# A nanobody against the HalOD1 output domain

The starting design is a 126-residue nanobody that sits against the strands of its target, a HalOD1 output domain-containing protein from Salinigranum.

Target sequence: MADSDRHAVDGEPRQYSRDTTSPCSHAIVSAVATHLDCSPLDLEPLYLRVDPDALDALVDRQTGDTRTLSVSFGFAGCTVDADRHRIHVARDADTTLPDH

Starting nanobody: QVQLQESGGGLVQAGGSLRLSCAASGSTSGFAYMGWYRQAPGKEREFVAGILYFGNTGYADSVKGRFTISRDNAKNTVYLQMNSLKPEDTAVYYCAVARVFIGYGPDFFGRRGDYWGQGTQVTVSS

The two are predicted to dock like this:
């Protein structure tokens, strides 16, 4: 994508809806890859930041009388906030490489 | 080596206002959580206010309606606007940040930071 500079977002946040048939960890990797306009295979492994199995077990559980549980952390040069329904992603403002 | 630099403390008369700032350096990632805590002489450190990267906020009951937390993600900086100050707000105020946050929206119950500032004194005189 030679002219993706219109999509070279200045850390503009985006929200991605989750497919409820896939685990939270898979949704995070997919959302971040989409946000960065790259393949999921180009990202650092998620397990370097969080335990994916623990994340899936924690986030995808529903509790009755409380708000939906969410987890926020840094991953692949982005800040991510994830719950059962959505993934919120913003690119960190101080990442000059590789997104010149 | 995350470092936190607090500023904005001081002496103020009751009813006055102060704005605290805390800039975080030494990390290329944004912090999921930034918060303010305070400790008065002879008391335990208590939560004051917290804010998540995407803007969710939470406050201790004692400061709701008087204090406002905000953050500037581009500068990795968190602020505490303190209005209608009372003598009981006198304390050392600490900022804290964390790389990971787990919780139920604005419920910051029991939240502690991974990195802490050295504190800034706020003194509210009658």
């Amino acid at each position: 994508m030679a002219d993706s500079d219109r999509h070279a977002v200045d850390g503009e946040p985006r929200q991605y809806s989750r497919d409820t048939t896939s685990p939270c960890s898979h949704a995070i990797v997919s959302a971040v890859a989409t946000h960065l306009d790259c393949s999921p295979l180009d990202l650092e492994p998620l397990y370097l930041r969080v335990d994916p199995d623990a994340l899936d077990a924690l986030v995808d559980r529903q509790t009755g009388d409380t708000r939906t549980l969410s987890v926020s952390f840094g991953f692949a040069g982005c800040t991510v906030d994830a719950d059962r329904h959505r993934i919120h992603v913003a690119r960190d403002a101080d990442t000059t490489l590789p997104d010149h | 080596q995350v470092q936190l630099q607090e500023s904005g403390g001081g002496l103020v008369q009751a009813g006055g206002s102060l704005r605290l700032s805390c800039a975080a350096s030494g990390s290329t990632s944004g912090f999921a959580y930034m918060g303010w805590y305070r400790q008065a002489p002879g008391k335990e450190r208590e939560f004051v206010a917290g804010i998540l990267y995407f803007g969710n906020t939470g406050y201790a009951d004692s400061v709701k309606g008087r204090f406002t937390i905000s953050r500037d993600n581009a500068k990795n900086t968190v602020y505490l606007q303190m209005n209608s100050l009372k003598p009981e707000d006198t304390a050392v105020y600490y900022c804290a940040v964390a790389r990971v946050f787990i919780g139920y929206g604005p419920d910051f119950f029991g939240r502690r930071g991974d990195y802490w500032g050295q504190g800034t004194q706020v003194t509210v005189s009658s």

Numbering runs sequentially along each chain, without an antibody scheme. Every structure and outcome here comes from prediction rather than measurement.

The binder's CDR3 runs along a target strand, with Phe101 and Gly103 making backbone hydrogen bonds to target Ser72 and Ser70. Binder Ile102 rests against target Leu58, Leu69 and Val71, and binder Tyr104 against target Arg67, Thr68 and Leu69. In CDR2, Tyr53 and Phe54 cover a patch around target Thr79 and Ala90, while Ala32 in CDR1 meets target Ser72.

Each round makes two binder replacements in the best design so far.

## The CDR3 strand and neighbouring loops

Round 1 makes R99L and G103R, and predicted binding is about the same. Binder position 99 only grazes the target with either side chain, and Arg103 keeps glycine's backbone bond. Binder Val100 gains packing with target Phe73, and binder Gly105 a backbone bond to target Thr68, without net benefit. The starting design stays.

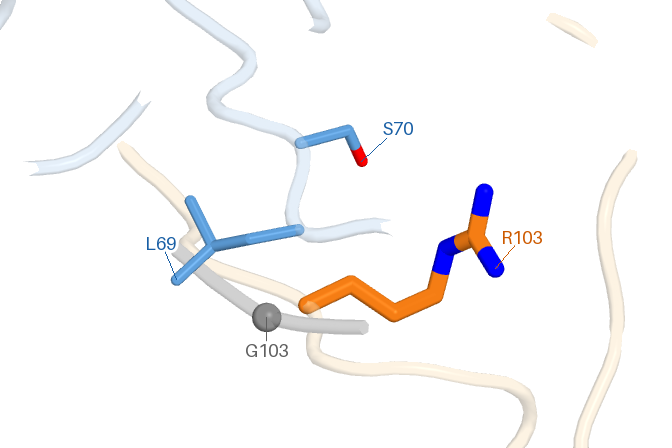
G103R beside target Leu69 and Ser70, with the old side chain gray, the new one orange and target residues blue. Here and below, any dashes link polar atoms that lie close in one sampled model; the text follows the consensus of the predictions, so the two can differ.

Round 2 gives the S29R and Y53W variant, which is predicted to bind less tightly. Binder Trp53 covers target Thr79 and Ala90 as tyrosine does. Binder position 29 trades a faint contact with target Asp92 for a place near target Arg49, where positive charges may repel.

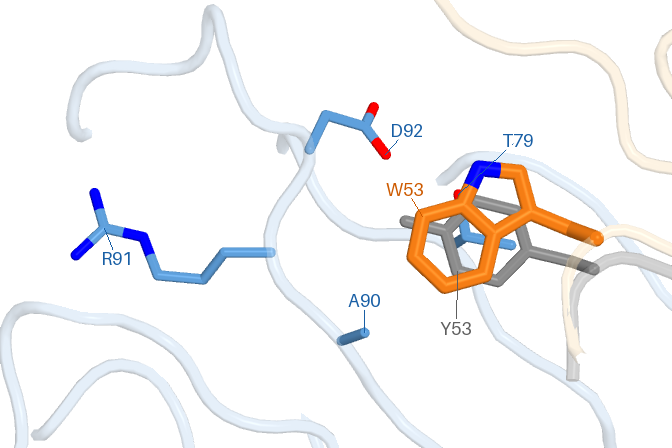
Y53W with target Thr79, Ala90, Arg91 and Asp92.

Following I102T and Y104L in round 3, the nanobody is expected to bind far more weakly. It cannot be placed reliably, so its new contacts are unknown. Small, polar threonine plausibly suits target Leu58, Leu69 and Val71 poorly, although losing the binder's Tyr104 ring may also matter.

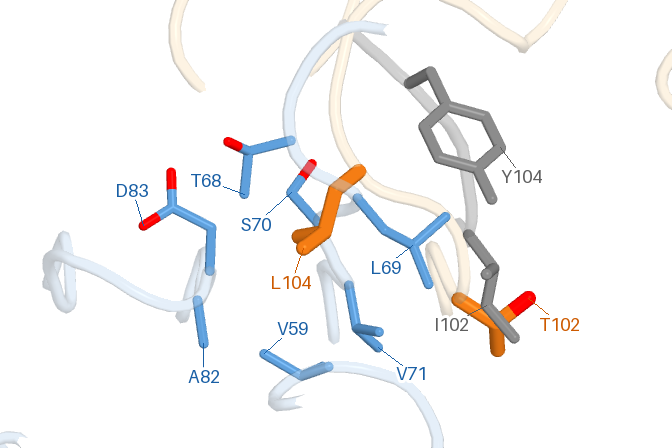
I102T and Y104L laid onto the earlier pose, near target Thr68, Leu69 and Val71.

Round 4, A32G with V100F, is a large predicted regression. Without alanine's methyl group, binder Gly32 hardly reaches target Ser72. Binder Phe100 meets target Val50 and Phe73, where valine makes only slight contact with the surface. A looser CDR1 or a crowded CDR3 could be responsible.

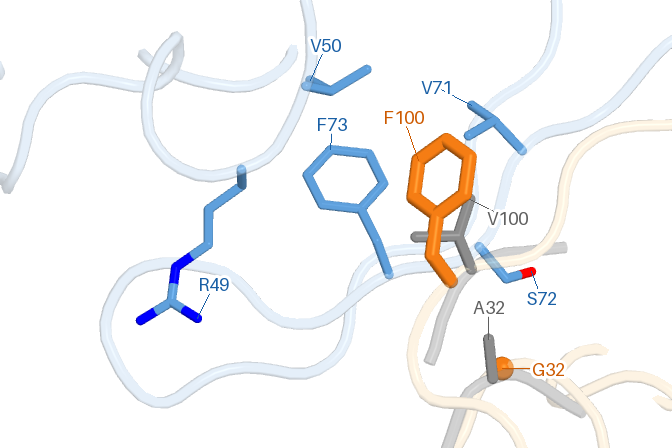
A32G and V100F with target Val50, Ser72 and Phe73.

In round 5, G103R and F109S produce tighter predicted binding, and both are carried forward. Binder Arg103 retains the backbone bond to target Ser70 and now also packs there, hydrogen-bonds to target Ser72 and forms a salt bridge with target Asp81, despite target Arg86 nearby. The binder's Val100 and Gly105 contacts from round 1 reappear, and its Tyr53 bonds to the backbone of target Ala93.

The salt bridge is a tempting explanation, but the same arginine forms none in round 1. Its benefit may depend on the accompanying replacement, even though binder position 109 has no lasting target contact before or after.

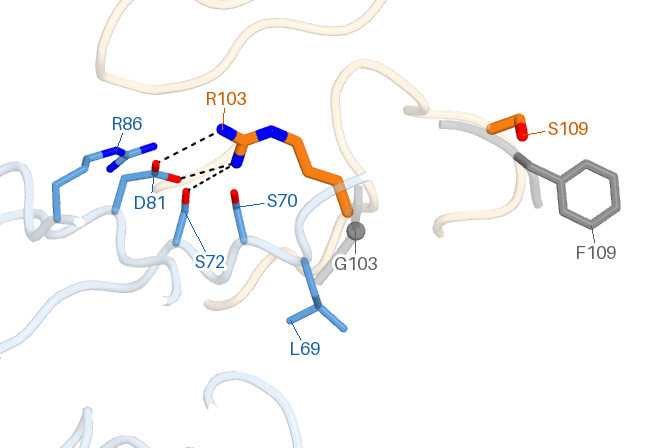
G103R and F109S, with target Ser70, Ser72, Asp81 and Arg86.

Round 6 makes R99H and V100W, and predicted binding is weaker. Binder His99 remains peripheral, while Trp100 reaches target Val71 as well as Phe73. However, binder Ile102 loses target Val71, and the binder gives up its Arg103 packing and Tyr53 hydrogen bond. As in round 4, a large ring here may disturb its neighbours.

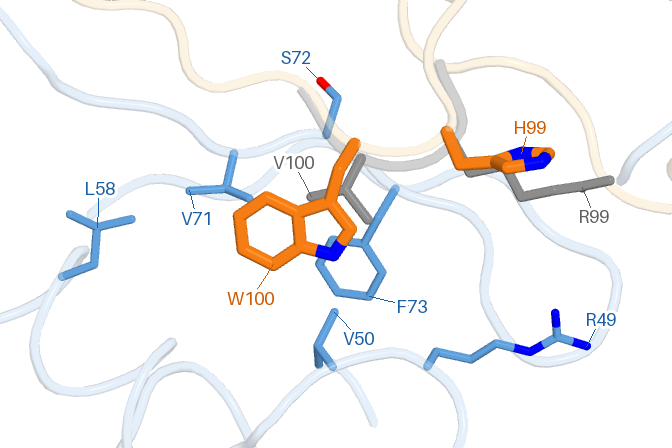
R99H and V100W with target Val71, Ser72 and Phe73.

## The target's sheet face and adjoining strand

Round 7 gives the F54Y and R103A variant, predicted to bind far less tightly than the best design so far. Binder Phe54 spans target Pro13, Thr79, Val80, Asp81, His88, Val89 and Ala90, whereas tyrosine keeps only Asp81 and His88. Binder Ala103 preserves the backbone bond but loses arginine's side-chain interactions, including the salt bridge. Either loss could contribute.

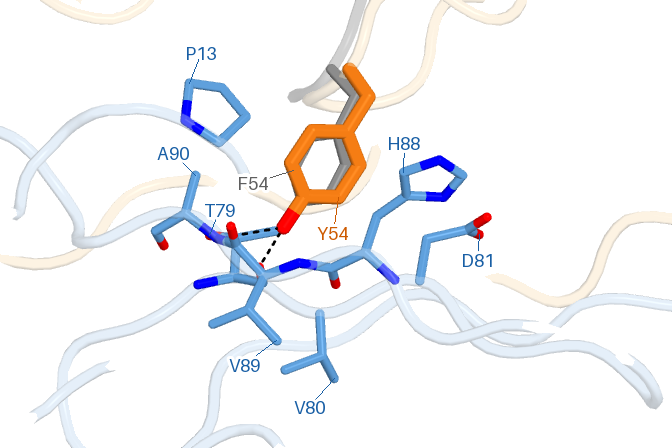
F54Y with target Pro13, Thr79, Asp81, His88 and Ala90.

Following A32L and G105K in round 8, the nanobody is expected to bind much more weakly. No dependable arrangement emerges. Leucine may be too bulky beside target Ser72, and lysine may disfavour the shape that lets binder Gly105 bond to target Thr68.

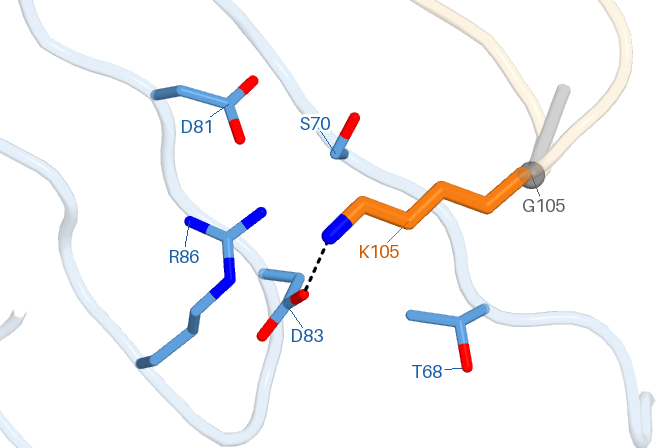
G105K with target Thr68, Ser70, Asp81, Asp83 and Arg86.

Round 9, A32L with F54H, is a large computed step backward. The binder's placement is again uncertain. Its Leu32 is a shared suspect, but the smaller, more polar histidine may also cover the patch around target Val80 and Ala90 poorly.

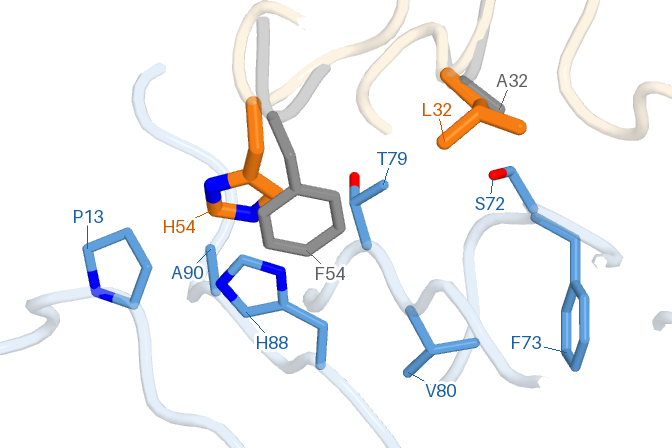
A32L and F54H laid onto the earlier pose, near target Ser72, Thr79 and His88.

In round 10, G30S and P106D produce tighter predicted binding, and both are kept. Binder Gly30 only brushes target Asp92, whereas serine, with its added hydroxyl, hydrogen-bonds to target Thr79 and Asp92. Binder position 106 makes no consistent contact either way, though replacing proline could alter the loop.

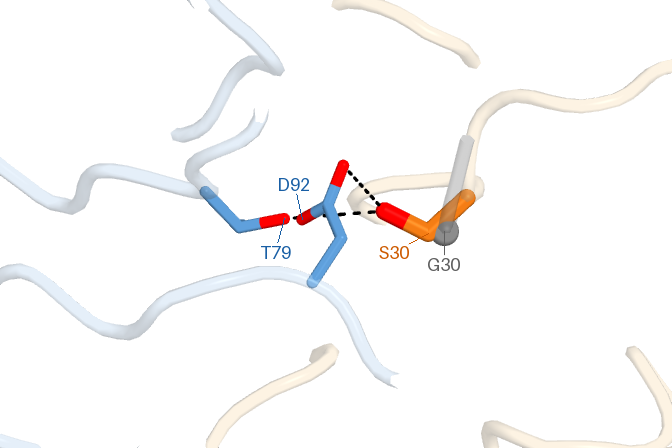
G30S with target Thr79 and Asp92.

Round 11 makes L52K and I102Q, and predicted binding is far weaker. The model cannot settle on a placement. Glutamine puts a polar amide where binder Ile102 meets target Leu69 and Val71, plausibly the same mismatch as in round 3. Binder Leu52 only skims target Ser72 and Asp81, but lysine there may share the blame.

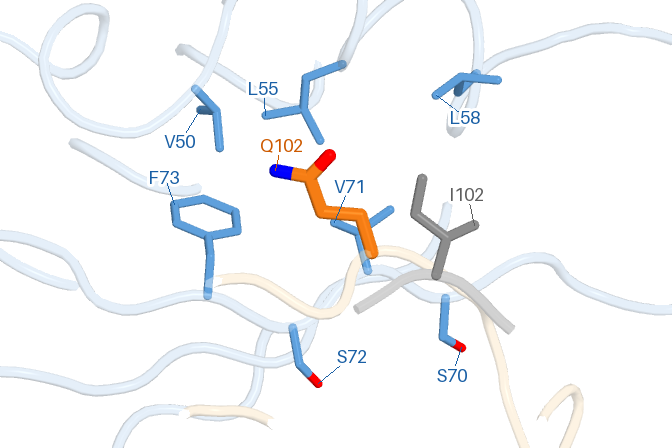
I102Q laid onto the earlier pose, near target Leu58, Val71 and Phe73.

## Around target Ser72 and Thr79

Round 12 gives the A32P and G113F variant, which is predicted to bind more tightly and becomes the best design so far. Binder Pro32 keeps alanine's current contacts with target Ser72 and Phe73 and adds target Thr79. Its compact ring may fill the space while stiffening CDR1. Binder position 113 has no persistent contact before or after, so any contribution is unexplained.

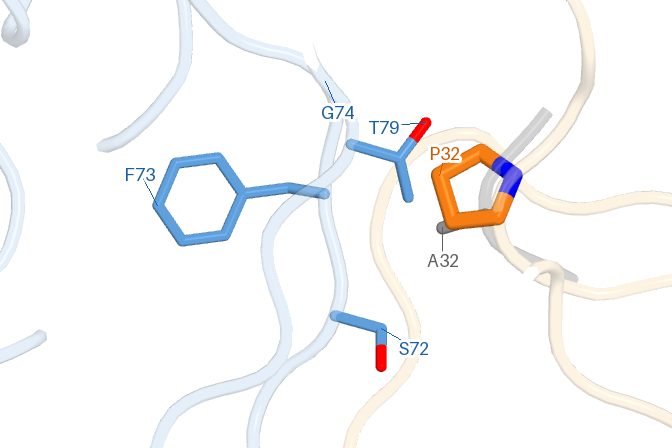
A32P with target Ser72, Phe73, Gly74 and Thr79.

Following P32F and G105P in round 13, the nanobody is expected to bind far more weakly. Binder Phe32 retains only target Thr79, suggesting that it is too large, and binder Phe54 loses target Val80. Binder Pro105 loses the backbone bond to target Thr68, consistent with proline's restricted geometry and missing amide hydrogen.

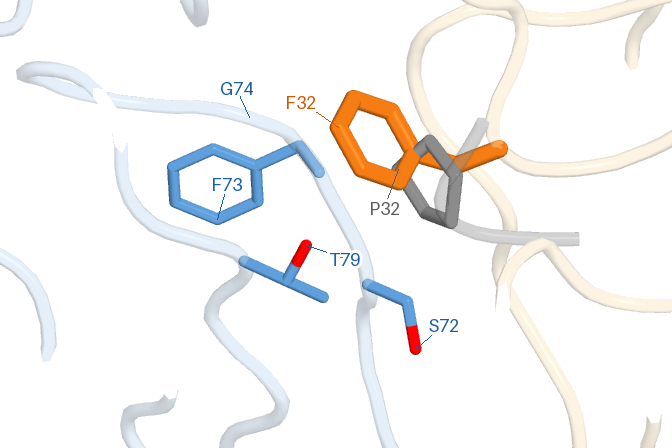
P32F with target Ser72, Phe73, Gly74 and Thr79.

Round 14, S30N with F54K, brings essentially no predicted change, and neither is kept. Binder Lys54 packs only against target Asp81 and His88, but adds a salt bridge to that aspartate. Binder Asn30 bonds to the backbone of target Ala93, whereas Ser30 no longer holds a steady contact in the best design so far. These polar gains may offset the lost aromatic packing.

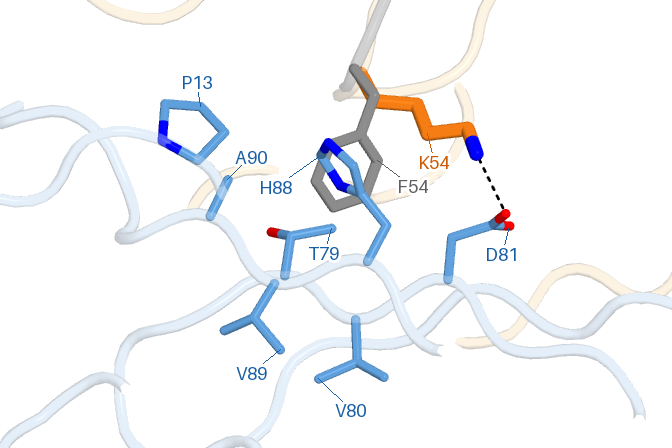
F54K with target Thr79, Asp81, His88 and Ala90.

In round 15, T28W and F101R produce much looser predicted binding. Binder Arg101 keeps the backbone bond to target Ser72, while position 28 loses a glancing contact with target Thr95. Binder Ser29 gains a bond to target Asp92, but binder Tyr53 loses its bonds to the backbone of target Arg91 and Ala93. That loss may matter, since contacts at the replaced positions explain little.

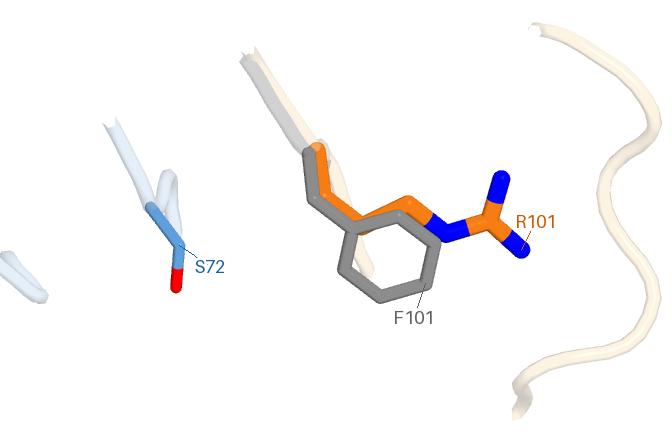
F101R beside target Ser72.

Round 16 makes R99G and F101V, and predicted binding is weaker. Both positions keep their contacts, and binder Arg103 regains a hydrogen bond to target Ser72. Yet binder Val100 and Gly105 lose their hold on target Phe73 and Thr68, respectively, suggesting that CDR3 sits less well.

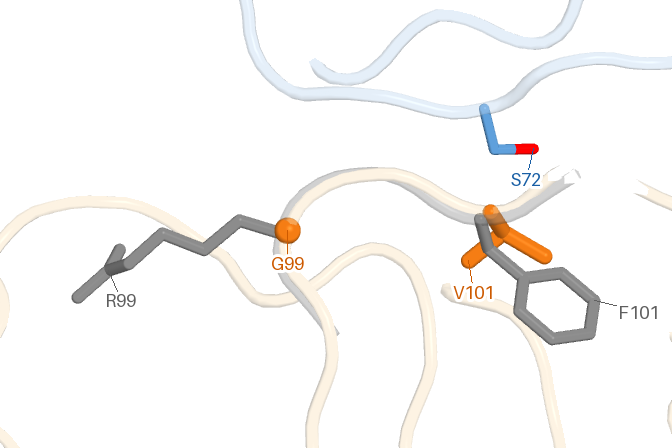
R99G and F101V beside target Ser72.

## The whole interface

The best design overall comes from round 12 and carries G30S, A32P, G103R, P106D, F109S and G113F. Its interface is confidently modelled, and its predicted binding is far better than that of the starting design.

Final nanobody: QVQLQESGGGLVQAGGSLRLSCAASGSTSSFPYMGWYRQAPGKEREFVAGILYFGNTGYADSVKGRFTISRDNAKNTVYLQMNSLKPEDTAVYYCAVARVFIRYGDDFSGRRFDYWGQGTQVTVSS

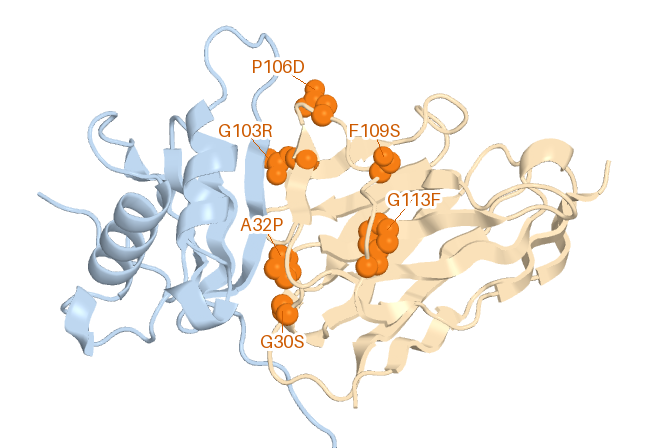
The final complex, with the target pale blue, the binder pale orange and side chains that differ from the start as orange spheres.

Because replacements come in pairs, preferences at single positions remain inferences. The predictions favor a CDR3 whose backbone at 101, 103 and 105 pairs with target Ser72, Ser70 and Thr68. Along that stretch of the binder they favor modestly sized Val100, aromatic Phe101 and Tyr104, hydrophobic Ile102, an Arg103 that reaches target Asp81, and flexible Gly105.

Elsewhere on the binder they favor compact proline at 32, a small polar residue at 30, and Tyr53 for packing and hydrogen bonding. Phe54 covers the sheet broadly, although lysine is tolerated there alongside Asn30. They argue against bulky side chains at 32 or 100, polar ones at 102, replacing Gly105, and placing positive charge near target Arg49.